# Working through nanobody swaps against tubulin-specific chaperone A

The target is tubulin-specific chaperone A from Heterotrichida.

Target sequence: MDIIYKMEADNKRQLKIKSGVVKRITREHDSYQKEIQKDKDRIEKLRDNNGGEHAIRKQEEVLQETIQMIPNTKKRLQDALEDLCNFMKENDTDQEMISSEEWAESNRIVEQAREVFF

Starting nanobody: QVQLVESGGGLVQAGGSLRLSCAASGFTISSANSWWYRQAPGKEREWVAAILPVLGMTWYADSVKGRFTISRDNAKNTVYLQMNSLKPEDTAVYYCNVKDFSDPNAVYEYWGQGTQVTVSA

Modelled complex:
């Protein structure tokens, strides 16, 4: 096996893996945000319909559990984004890498992920 | 205790330049995300520029692209905003904001007191 081929294939595979991690965590964050909104809507409906205090309190506990996932998800995203971007910087003079579809996709993923931090 | 202190604001004629500084104490700015925001009288606060710790990745609002540059000096624990080709519409209080996402249990956010920038015609 040609060591050069193995190194090039490894770099593209690493890029795809690292960008995939960033993409997945970005989707997790979006899912938690949507779940938080759904939980808030349920609590509002319970209050509007004179739901019992026990039902409201139980639903508030569910909401709080989901909210507590947000800092963890943001830390994981920050770490994954740093790993991806450091790897991209290490390879930003490799013309085969920077002209690849994997590179273009990684940039799109980075742009989407940055919105989590605003 | 944690502090962000902005400086470098002032009065400048249109076309001029200013450099804003945001000095951090009580935490290390190199591992945190930094923003500049501005707020003109009667308007909502808007973001201007951002710098992430990863390799100095930067983003700018469309209204300031090509005129403003955000940078970081880790040795001085300071974030900068270089503002060139200033226009009267850049008149605002400029705020430094830092968000630290390194703790899996909490997000920490810090704001400076703001520094006034006034651009005269």
């Amino acid at each position: 096996m040609d060591i050069i081929y193995k190194m090039e294939a490894d770099n593209k595979r690493q890029l795809k893996i690292k960008s995939g991690v960033v993409k997945r965590i970005t989707r997790e964050h979006d899912s938690y945000q949507k779940e938080i909104q759904k939980d808030k809507d349920r609590i509002e409906k319970l209050r509007d319909n004179n739901g019992g205090e026990h039902a409201i309190r139980k639903q508030e506990e569910v909401l709080q559990e989901t909210i507590q996932m947000i800092p963890n998800t943001k830390k994981r995203l920050q770490d994954a984004l740093e790993d991806l971007c450091n790897f991209m910087k290490e390879n930003d003079t490799d013309q085969e890498m920077i002209s690849s579809e994997e590179w273009a996709e990684s940039n799109r993923i980075v742009e989407q992920a940055r919105e989590v931090f605003f | 205790q944690v502090q962000l202190v902005e400086s470098g604001g002032g009065l400048v004629q249109a076309g001029g330049s200013l450099r804003l500084s945001c000095a951090a104490s009580g935490f290390t700015i190199s591992s945190a995300n930094s923003w500049w925001y501005r707020q003109a009288p009667g308007k909502e606060r808007e973001w201007v520029a951002a710098i992430l710790p990863v390799l100095g990745m930067t983003w700018y609002a469309d209204s300031v692209k090509g005129r403003f540059t955000i940078s970081r000096d880790n040795a001085k624990n300071t974030v900068y905003l270089q503002m060139n080709s200033l226009k009267p519409e850049d008149t605002a209080v400029y705020y430094c904001n830092v968000k630290d996402f390194s703790d899996p249990n909490a997000v920490y956010e810090y704001w400076g007191q703001g520094t006034q920038v006034t651009v005269s015609a």

Every structure here is a computed model and every effect on binding is an estimate drawn from such models; none of it has been tested at the bench.

## Step 1: S102T

Residue numbers simply count along each chain as shown, so they won't match the usual antibody numbering schemes. The baseline here is the starting nanobody. S102 sits in CDR3, the binder's third variable loop, where its small polar side chain makes only slight contact with the target's K75. The swap to threonine keeps the hydroxyl and adds a methyl group.

In the S102T variant, the binder's hold on the target is predicted to be weaker. The baseline stays as it was. The model doesn't settle on a trustworthy placement for this variant, so there are no new contacts to read. Threonine is only a little bulkier than serine, and the contacts don't explain why that should matter here.

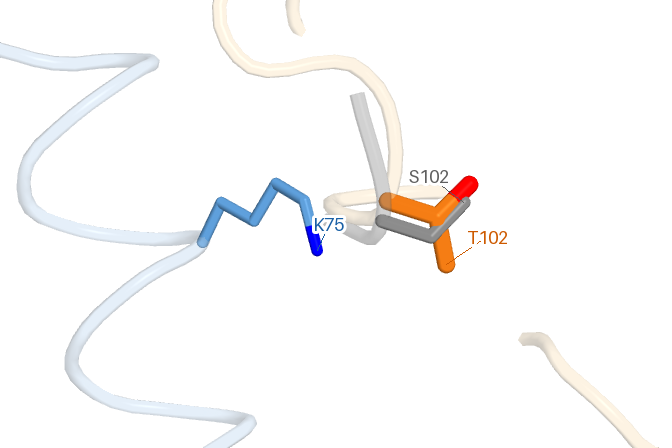
Close-up of S102T, with the old side chain in gray, the new one in orange and the target's K75 in blue. In every panel, a dashed line is a polar contact in that particular model; the discussion ignores those that don't recur across predictions.

## Step 2: S102D

This is the same CDR3 position on the same baseline, so the old residue is again S102 with its light touch on the target's K75. Aspartate brings a negative charge close to a positively charged lysine, which on paper looks like a reasonable pairing.

For the binder in complex with the target, S102D is predicted to be a strongly affinity-reducing change, and it isn't carried forward. Again the modelled placement is too uncertain to show what D102 would touch. Opposite charges attract, but nothing here shows that a salt bridge to K75 actually forms, and the size of the predicted loss goes unexplained.

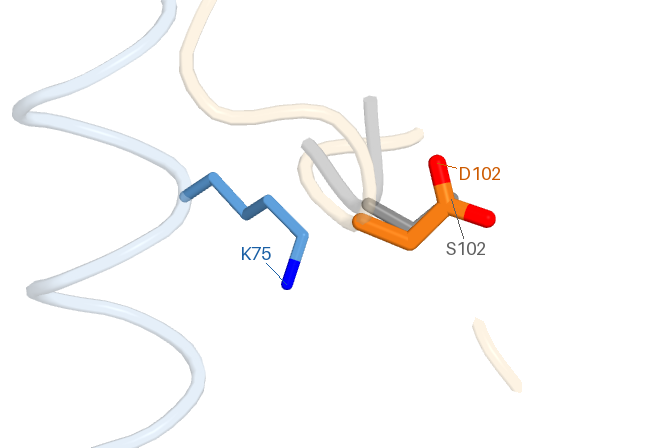
Close-up of S102D, laid onto the earlier design's pose, with the target's K75.

## Step 3: A106L

A106 is further along CDR3. Its single methyl group only just reaches the target's P71. Leucine is also nonpolar but considerably larger, so the swap offers more greasy surface and also asks for more room.

If A106L is tested, it should come out far behind the baseline, going by the prediction. The starting nanobody therefore remains the one to beat. No reliable arrangement of the interface emerges for L106, so any reason is a guess. The likeliest one is size: a side chain this much bigger may not fit where alanine sat.

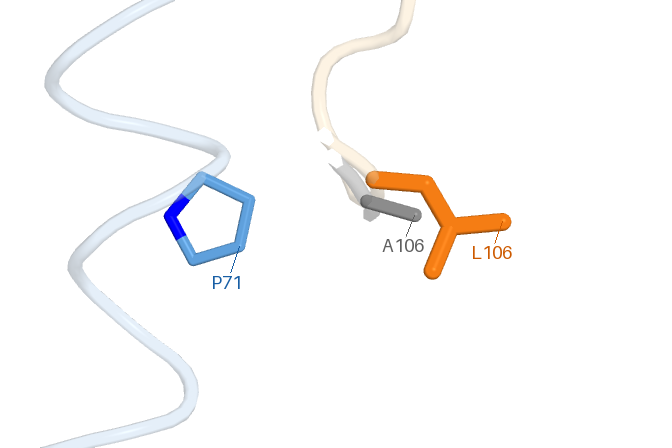
Close-up of A106L, laid onto the earlier design's pose, with the target's P71.

## Step 4: V107F

Next door in CDR3, V107 does more than A106: its branched nonpolar side chain rests firmly against the target's P71. Phenylalanine keeps the nonpolar character and swaps a compact shape for a large aromatic ring.

The binder is changed by V107F, and what follows for binding is, by prediction, impairment. The baseline is unchanged. The model is unsure where this variant sits, so it can't be said whether F107 still meets P71. One plausible reading is that the ring is too big for a spot that valine fills neatly.

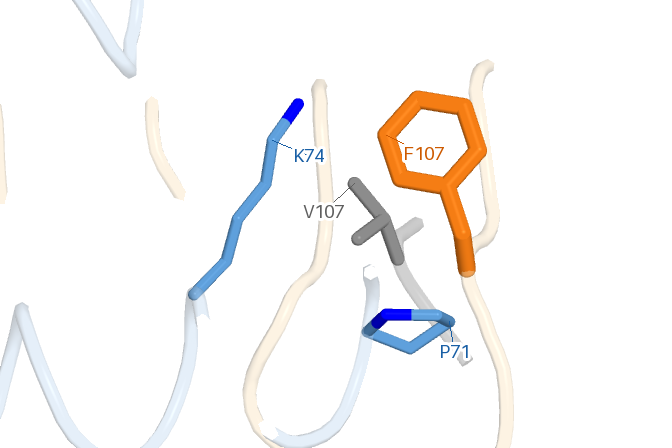
Close-up of V107F with the target's P71 and K74.

## Step 5: P53K

Now to CDR2, the second variable loop. P53 grazes the target's Q78 and E82 without making much of either. Lysine replaces a rigid, uncharged residue with a long, flexible, positively charged one, and E82 is negatively charged.

With P53K, the binder likely ranks above the baseline as a binder, so this swap is kept and P53K becomes the new baseline. In the model, K53 forms a salt bridge with the target's E82. Its neighbor V54, which already touched E82 and C85, now also reaches L81. The probable reason is simple: an acidic residue on the target had no charged partner, and now it has one.

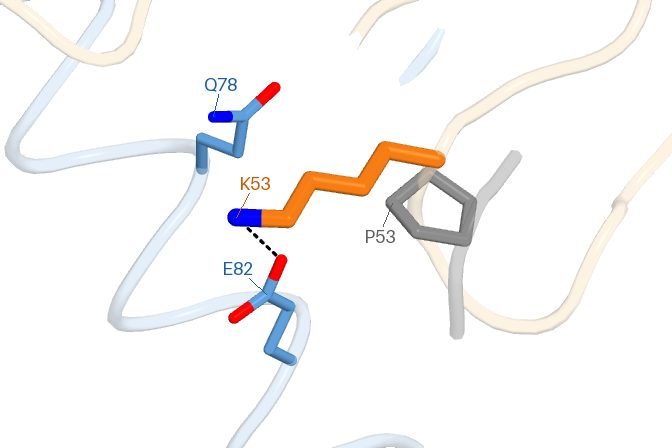
Close-up of P53K with the target's Q78 and E82.

## Step 6: S102Y

Back to CDR3, with K53 now in place. In this baseline S102 still makes only light contact, this time with both K75 and Q78 on the target. Tyrosine keeps a hydroxyl but puts it on the end of a large aromatic ring.

In the S102Y variant, the binder's hold on the target is predicted to be much weaker, and the baseline carries on without it. The model gives no dependable placement for Y102. The jump in size is the obvious suspect, since a residue that only skims the target may have little space around it, but that is inference and not something the contacts show.

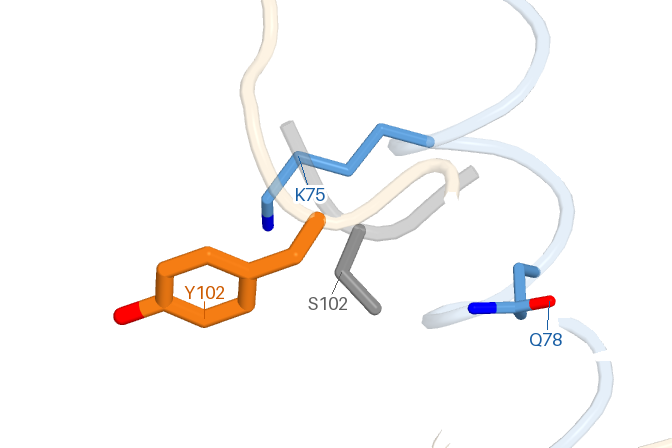
Close-up of S102Y with the target's K75 and Q78.

## Step 7: F101W

F101, one residue earlier in CDR3, is a real contact residue. Its ring lies against the target's K74 and F117. Tryptophan is aromatic too, but larger, and it carries a polar N–H.

For the binder in complex with the target, F101W is predicted to be a strongly affinity-reducing change. F101 stays. The variant's position against the target can't be modelled with confidence, so the fate of the K74 and F117 contacts is unknown. What the result does suggest is that being aromatic isn't enough at this position; the bulkier double ring may simply not fit where phenylalanine does.

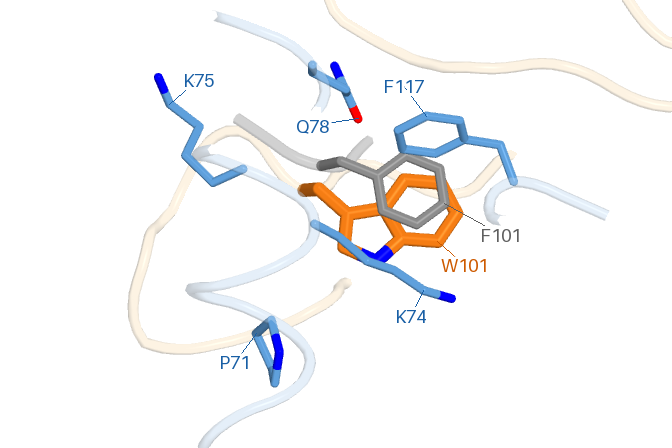
Close-up of F101W with the target's P71, K74, K75, Q78 and F117.

## Step 8: N105D

N105 is another CDR3 residue at the edge of things, just brushing the target's P71. Aspartate is almost the same size and shape as asparagine, so this swap is nearly a pure test of adding a negative charge.

If N105D is tested, the prediction is that it should come out far behind the baseline, which stays put. No believable set of contacts comes with D105. Since size hardly changes, the added charge is the likely culprit, and P71 is a nonpolar neighbor that offers it nothing. Still, the old contact was so slight that it doesn't account for such a large predicted drop.

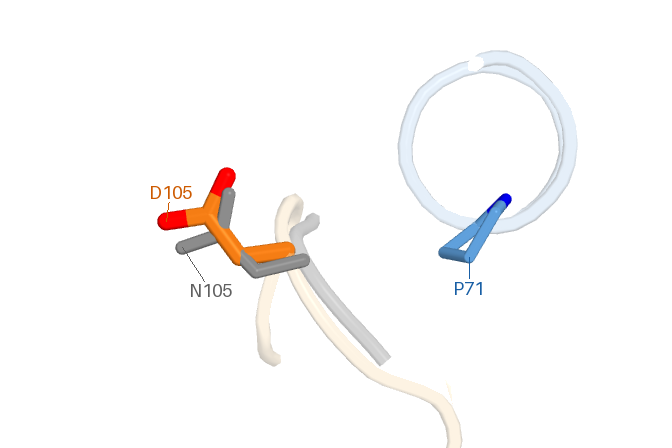
Close-up of N105D with the target's P71.

## Step 9: W59E

W59 is at the far end of CDR2, where its broad aromatic side chain covers the target's R114 and F118. Glutamate gives up most of that surface in exchange for a negative charge, facing an arginine.

The binder is changed by W59E, and what follows for binding is a predicted enhancement. The swap is carried forward, so the baseline now has both K53 and E59. E59 forms a salt bridge with the target's R114 and still touches F118. Around it, A50 and L52 pick up contact with F118, while W47 loses its contact with F118 and M57 loses V110. The likely gain is from pairing R114 with an opposite charge.

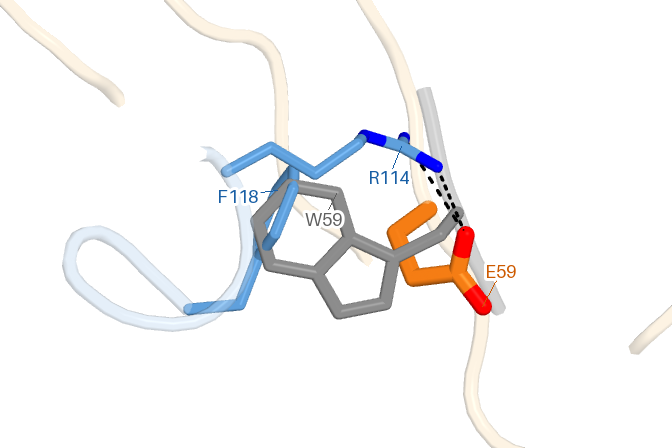
Close-up of W59E with the target's R114 and F118.

## Step 10: P104G

P104 in CDR3 holds the target in two ways. Its backbone shares a hydrogen bond with the backbone of N72, and its ring lies against N72 and K75. Glycine has no side chain, so the swap removes the second and leaves the first possible.

With P104G, the binder likely ranks alongside the baseline as a binder. It isn't adopted, as it brings no predicted gain. G104 keeps the backbone hydrogen bond with N72 and loses the side-chain contacts. That suggests the backbone bond matters more here than the proline ring does.

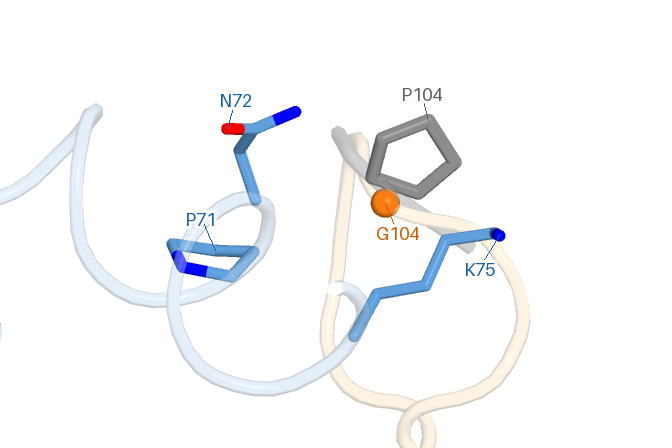
Close-up of P104G with the target's P71, N72 and K75.

## Step 11: V54P

V54 sits in the middle of CDR2, its nonpolar side chain nestled against L81, E82 and C85 of the target. Proline is similar in size and also nonpolar, but its ring closes back onto the backbone and stiffens it.

In the V54P variant, the binder's hold on the target is predicted to be much weaker, so V54 is retained. The model can't place P54 with any certainty. Since size and polarity change little, the rigidity of proline is the most likely problem, perhaps because it disturbs the shape of the loop.

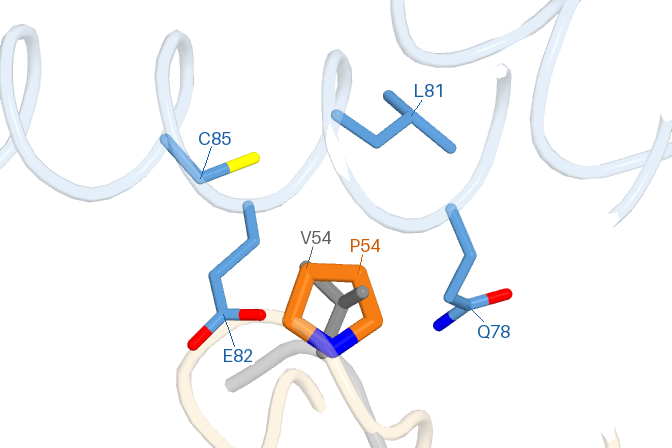
Close-up of V54P with the target's Q78, L81, E82 and C85.

## Step 12: V54I

This is the same CDR2 position, with the same contacts to the target's L81, E82 and C85. Isoleucine is about as conservative as a swap gets: still branched, still nonpolar, one carbon larger.

For the binder in complex with the target, V54I is nevertheless predicted to be a strongly affinity-reducing change, and the baseline holds. This time the new contacts are visible, and they look good: I54 keeps all three of valine's partners and adds Q78. The contacts don't explain the result. It's a useful reminder that a longer contact list doesn't guarantee a better predicted binder.

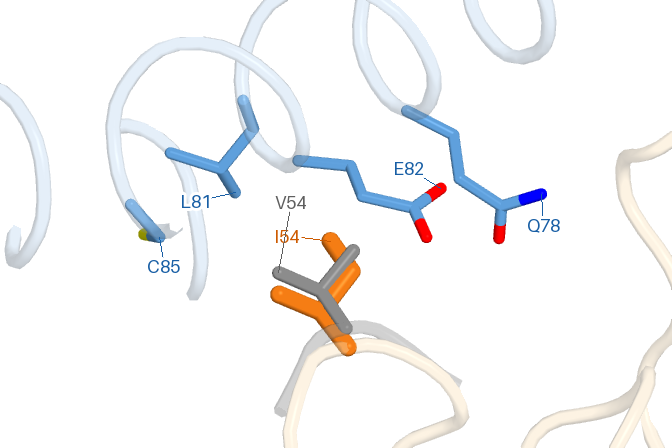
Close-up of V54I with the target's Q78, L81, E82 and C85.

## Step 13: S102N

S102 in CDR3 still makes light contact with the target's K75 and Q78. Asparagine is modestly larger and has an amide that can form hydrogen bonds.

If S102N is tested, it should come out behind the baseline, according to the prediction, and it is left out. Locally N102 does well, with a hydrogen bond to K75 and close contact with it. F101 also gains K75, and Y108 gains P71. The cost falls on P104, which loses its backbone hydrogen bond with N72 along with its contacts to N72 and K75. Losing that backbone bond probably outweighs the gains, which fits with P104G, where the bond survives and the binder holds level.

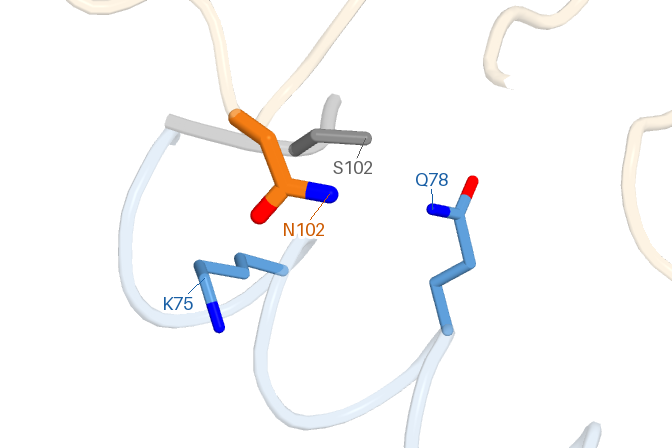
Close-up of S102N with the target's K75 and Q78.

## Step 14: T58A

T58, in CDR2, contributes through its backbone, which makes a hydrogen bond to the target's R114. Alanine trims the side chain, removing the hydroxyl and a methyl, and leaves the backbone able to do the same job.

The binder is changed by T58A, and what follows for binding is, by prediction, no net effect. The baseline keeps T58. A58 still makes the backbone hydrogen bond to R114, which is probably why so little changes. The model does lose the hydrogen bond between the binder's N33 and the target's Q78, apparently without a noticeable penalty.

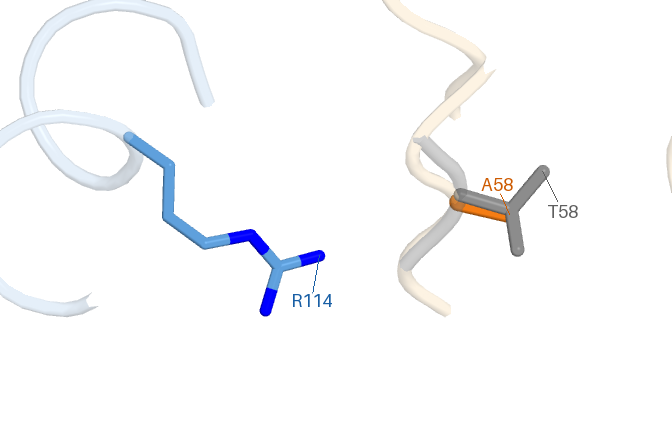
Close-up of T58A with the target's R114.

## Step 15: A50F

A50 is at the start of CDR2, a small residue tucked against the target's F118. Phenylalanine would put a second aromatic ring next to that one, at the price of much more bulk.

With A50F, the binder likely ranks far below the baseline as a binder, so A50 stays. There's no firm modelled position for F50. Aromatic next to aromatic is often favorable, so the inference is that space is the limit: alanine's spot is probably too tight for a ring.

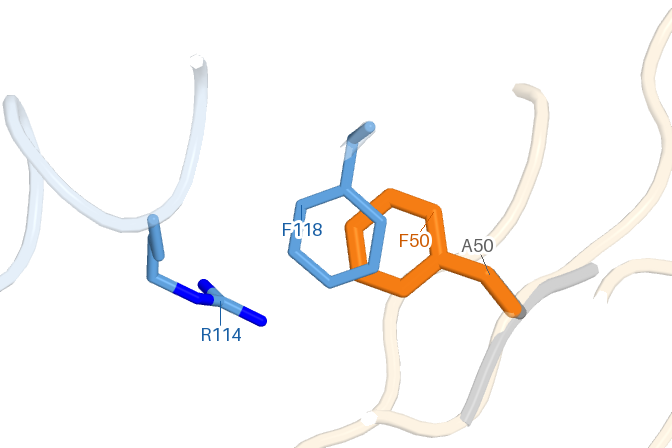
Close-up of A50F, laid onto the earlier design's pose, with the target's R114 and F118.

## Step 16: L52F

Two residues along in CDR2, L52 lies against the target's F117 and F118. Here too the swap brings in phenylalanine, but it starts from a side chain that is already large and nonpolar.

In the L52F variant, the binder's hold on the target is predicted to be stronger. The swap is carried forward, and the baseline is now P53K, W59E and L52F together. F52 touches R114 and F118, giving up F117. W47 regains F118, E59 lies closer against R114, and the K99 side chain makes a hydrogen bond to the backbone of F118. Lost are A50's and E59's contacts with F118 and T58's backbone hydrogen bond to R114. An aromatic ring suits the neighboring F118, which is the likely reason for the gain.

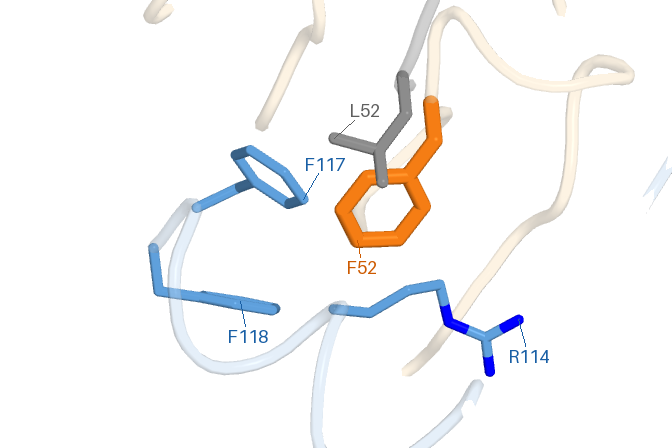
Close-up of L52F with the target's R114, F117 and F118.

## Step 17: V54W

Position 54 again, on the updated baseline, where V54 still sits against the target's L81, E82 and C85. Tryptophan is the largest side chain available, and a drastic change from valine.

For the binder in complex with the target, V54W is predicted to be an affinity-neutral change, and it isn't adopted. W54 spreads over Q78, L81, E82, C85, R114 and F117, while M57 lets go of R114. All that extra surface buys no predicted improvement, and the contacts don't say why.

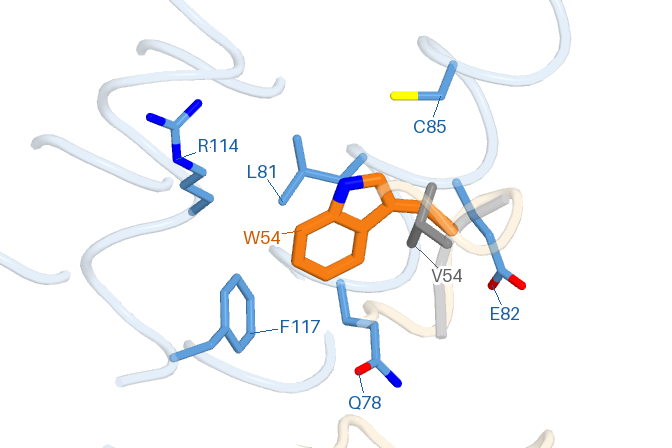
Close-up of V54W with the target's Q78, L81, E82, C85, R114 and F117.

## Step 18: S102D

S102D comes around again, now on a baseline with K53, E59 and F52. As before, S102 only lightly touches the target's K75 and Q78.

If S102D is tested on this baseline, it should come out level with it, by prediction, so serine stays. D102 makes a hydrogen bond to Q78, but K53 loses its salt bridge with E82, and the two may roughly cancel. On the starting nanobody the same swap was predicted to be far behind. The background has since changed at three positions, and nothing isolates which of them makes the difference.

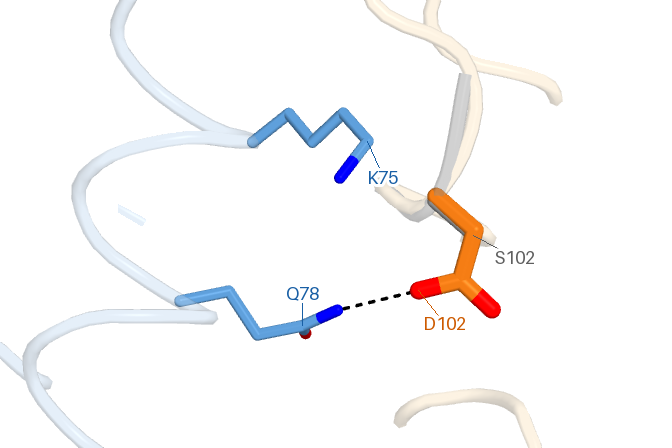
Close-up of S102D with the target's K75 and Q78.

## The best design overall

The best design is the starting nanobody with P53K, W59E and L52F, and it is predicted to bind far better than the start.

Final sequence: QVQLVESGGGLVQAGGSLRLSCAASGFTISSANSWWYRQAPGKEREWVAAIFKVLGMTEYADSVKGRFTISRDNAKNTVYLQMNSLKPEDTAVYYCNVKDFSDPNAVYEYWGQGTQVTVSA

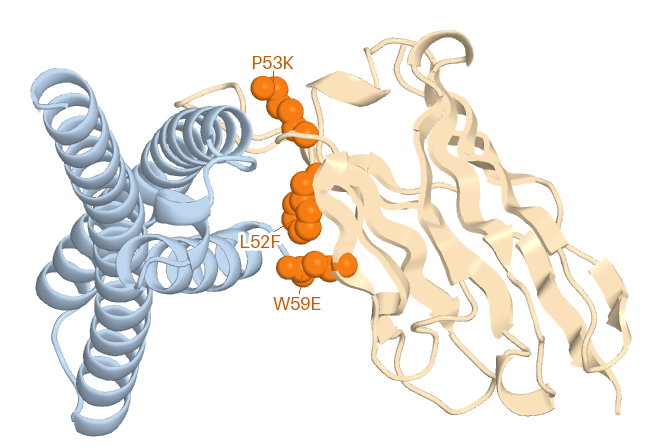
The whole final complex, with the target in pale blue, the binder in pale orange and the side chains that differ from the start as orange spheres.

## What this target wants from a binder

The predictions favor matching the target's charges from CDR2. A positive side chain at 53 pairs with E82, and a negative one at 59 pairs with R114. The second comes with a caveat, since E59 also ends up near the target's E115, a like charge.

They also favor aromatic surface around the target's F117 and F118. F52 helps, W35 and W47 sit there too (neither was ever swapped), and F101 covers F117 and K74. Fit still counts: tryptophan at 101 and phenylalanine at 50 are both predicted to be far worse, so phenylalanine is favored at 101 and a small residue at 50.

At 54, valine is the safe choice. Tryptophan only draws level, while isoleucine and proline fall far behind, so neither size nor contact count predicts the outcome there.

In CDR3, the backbone hydrogen bond between P104 and N72 looks worth protecting, more so than the proline ring itself. Serine is still the best residue seen at 102: threonine, asparagine and tyrosine are all predicted to cost binding, and aspartate depends on the background. Single swaps also argue against more bulk at 106 and 107 and against a negative charge at 105, though the models there are too uncertain to show why.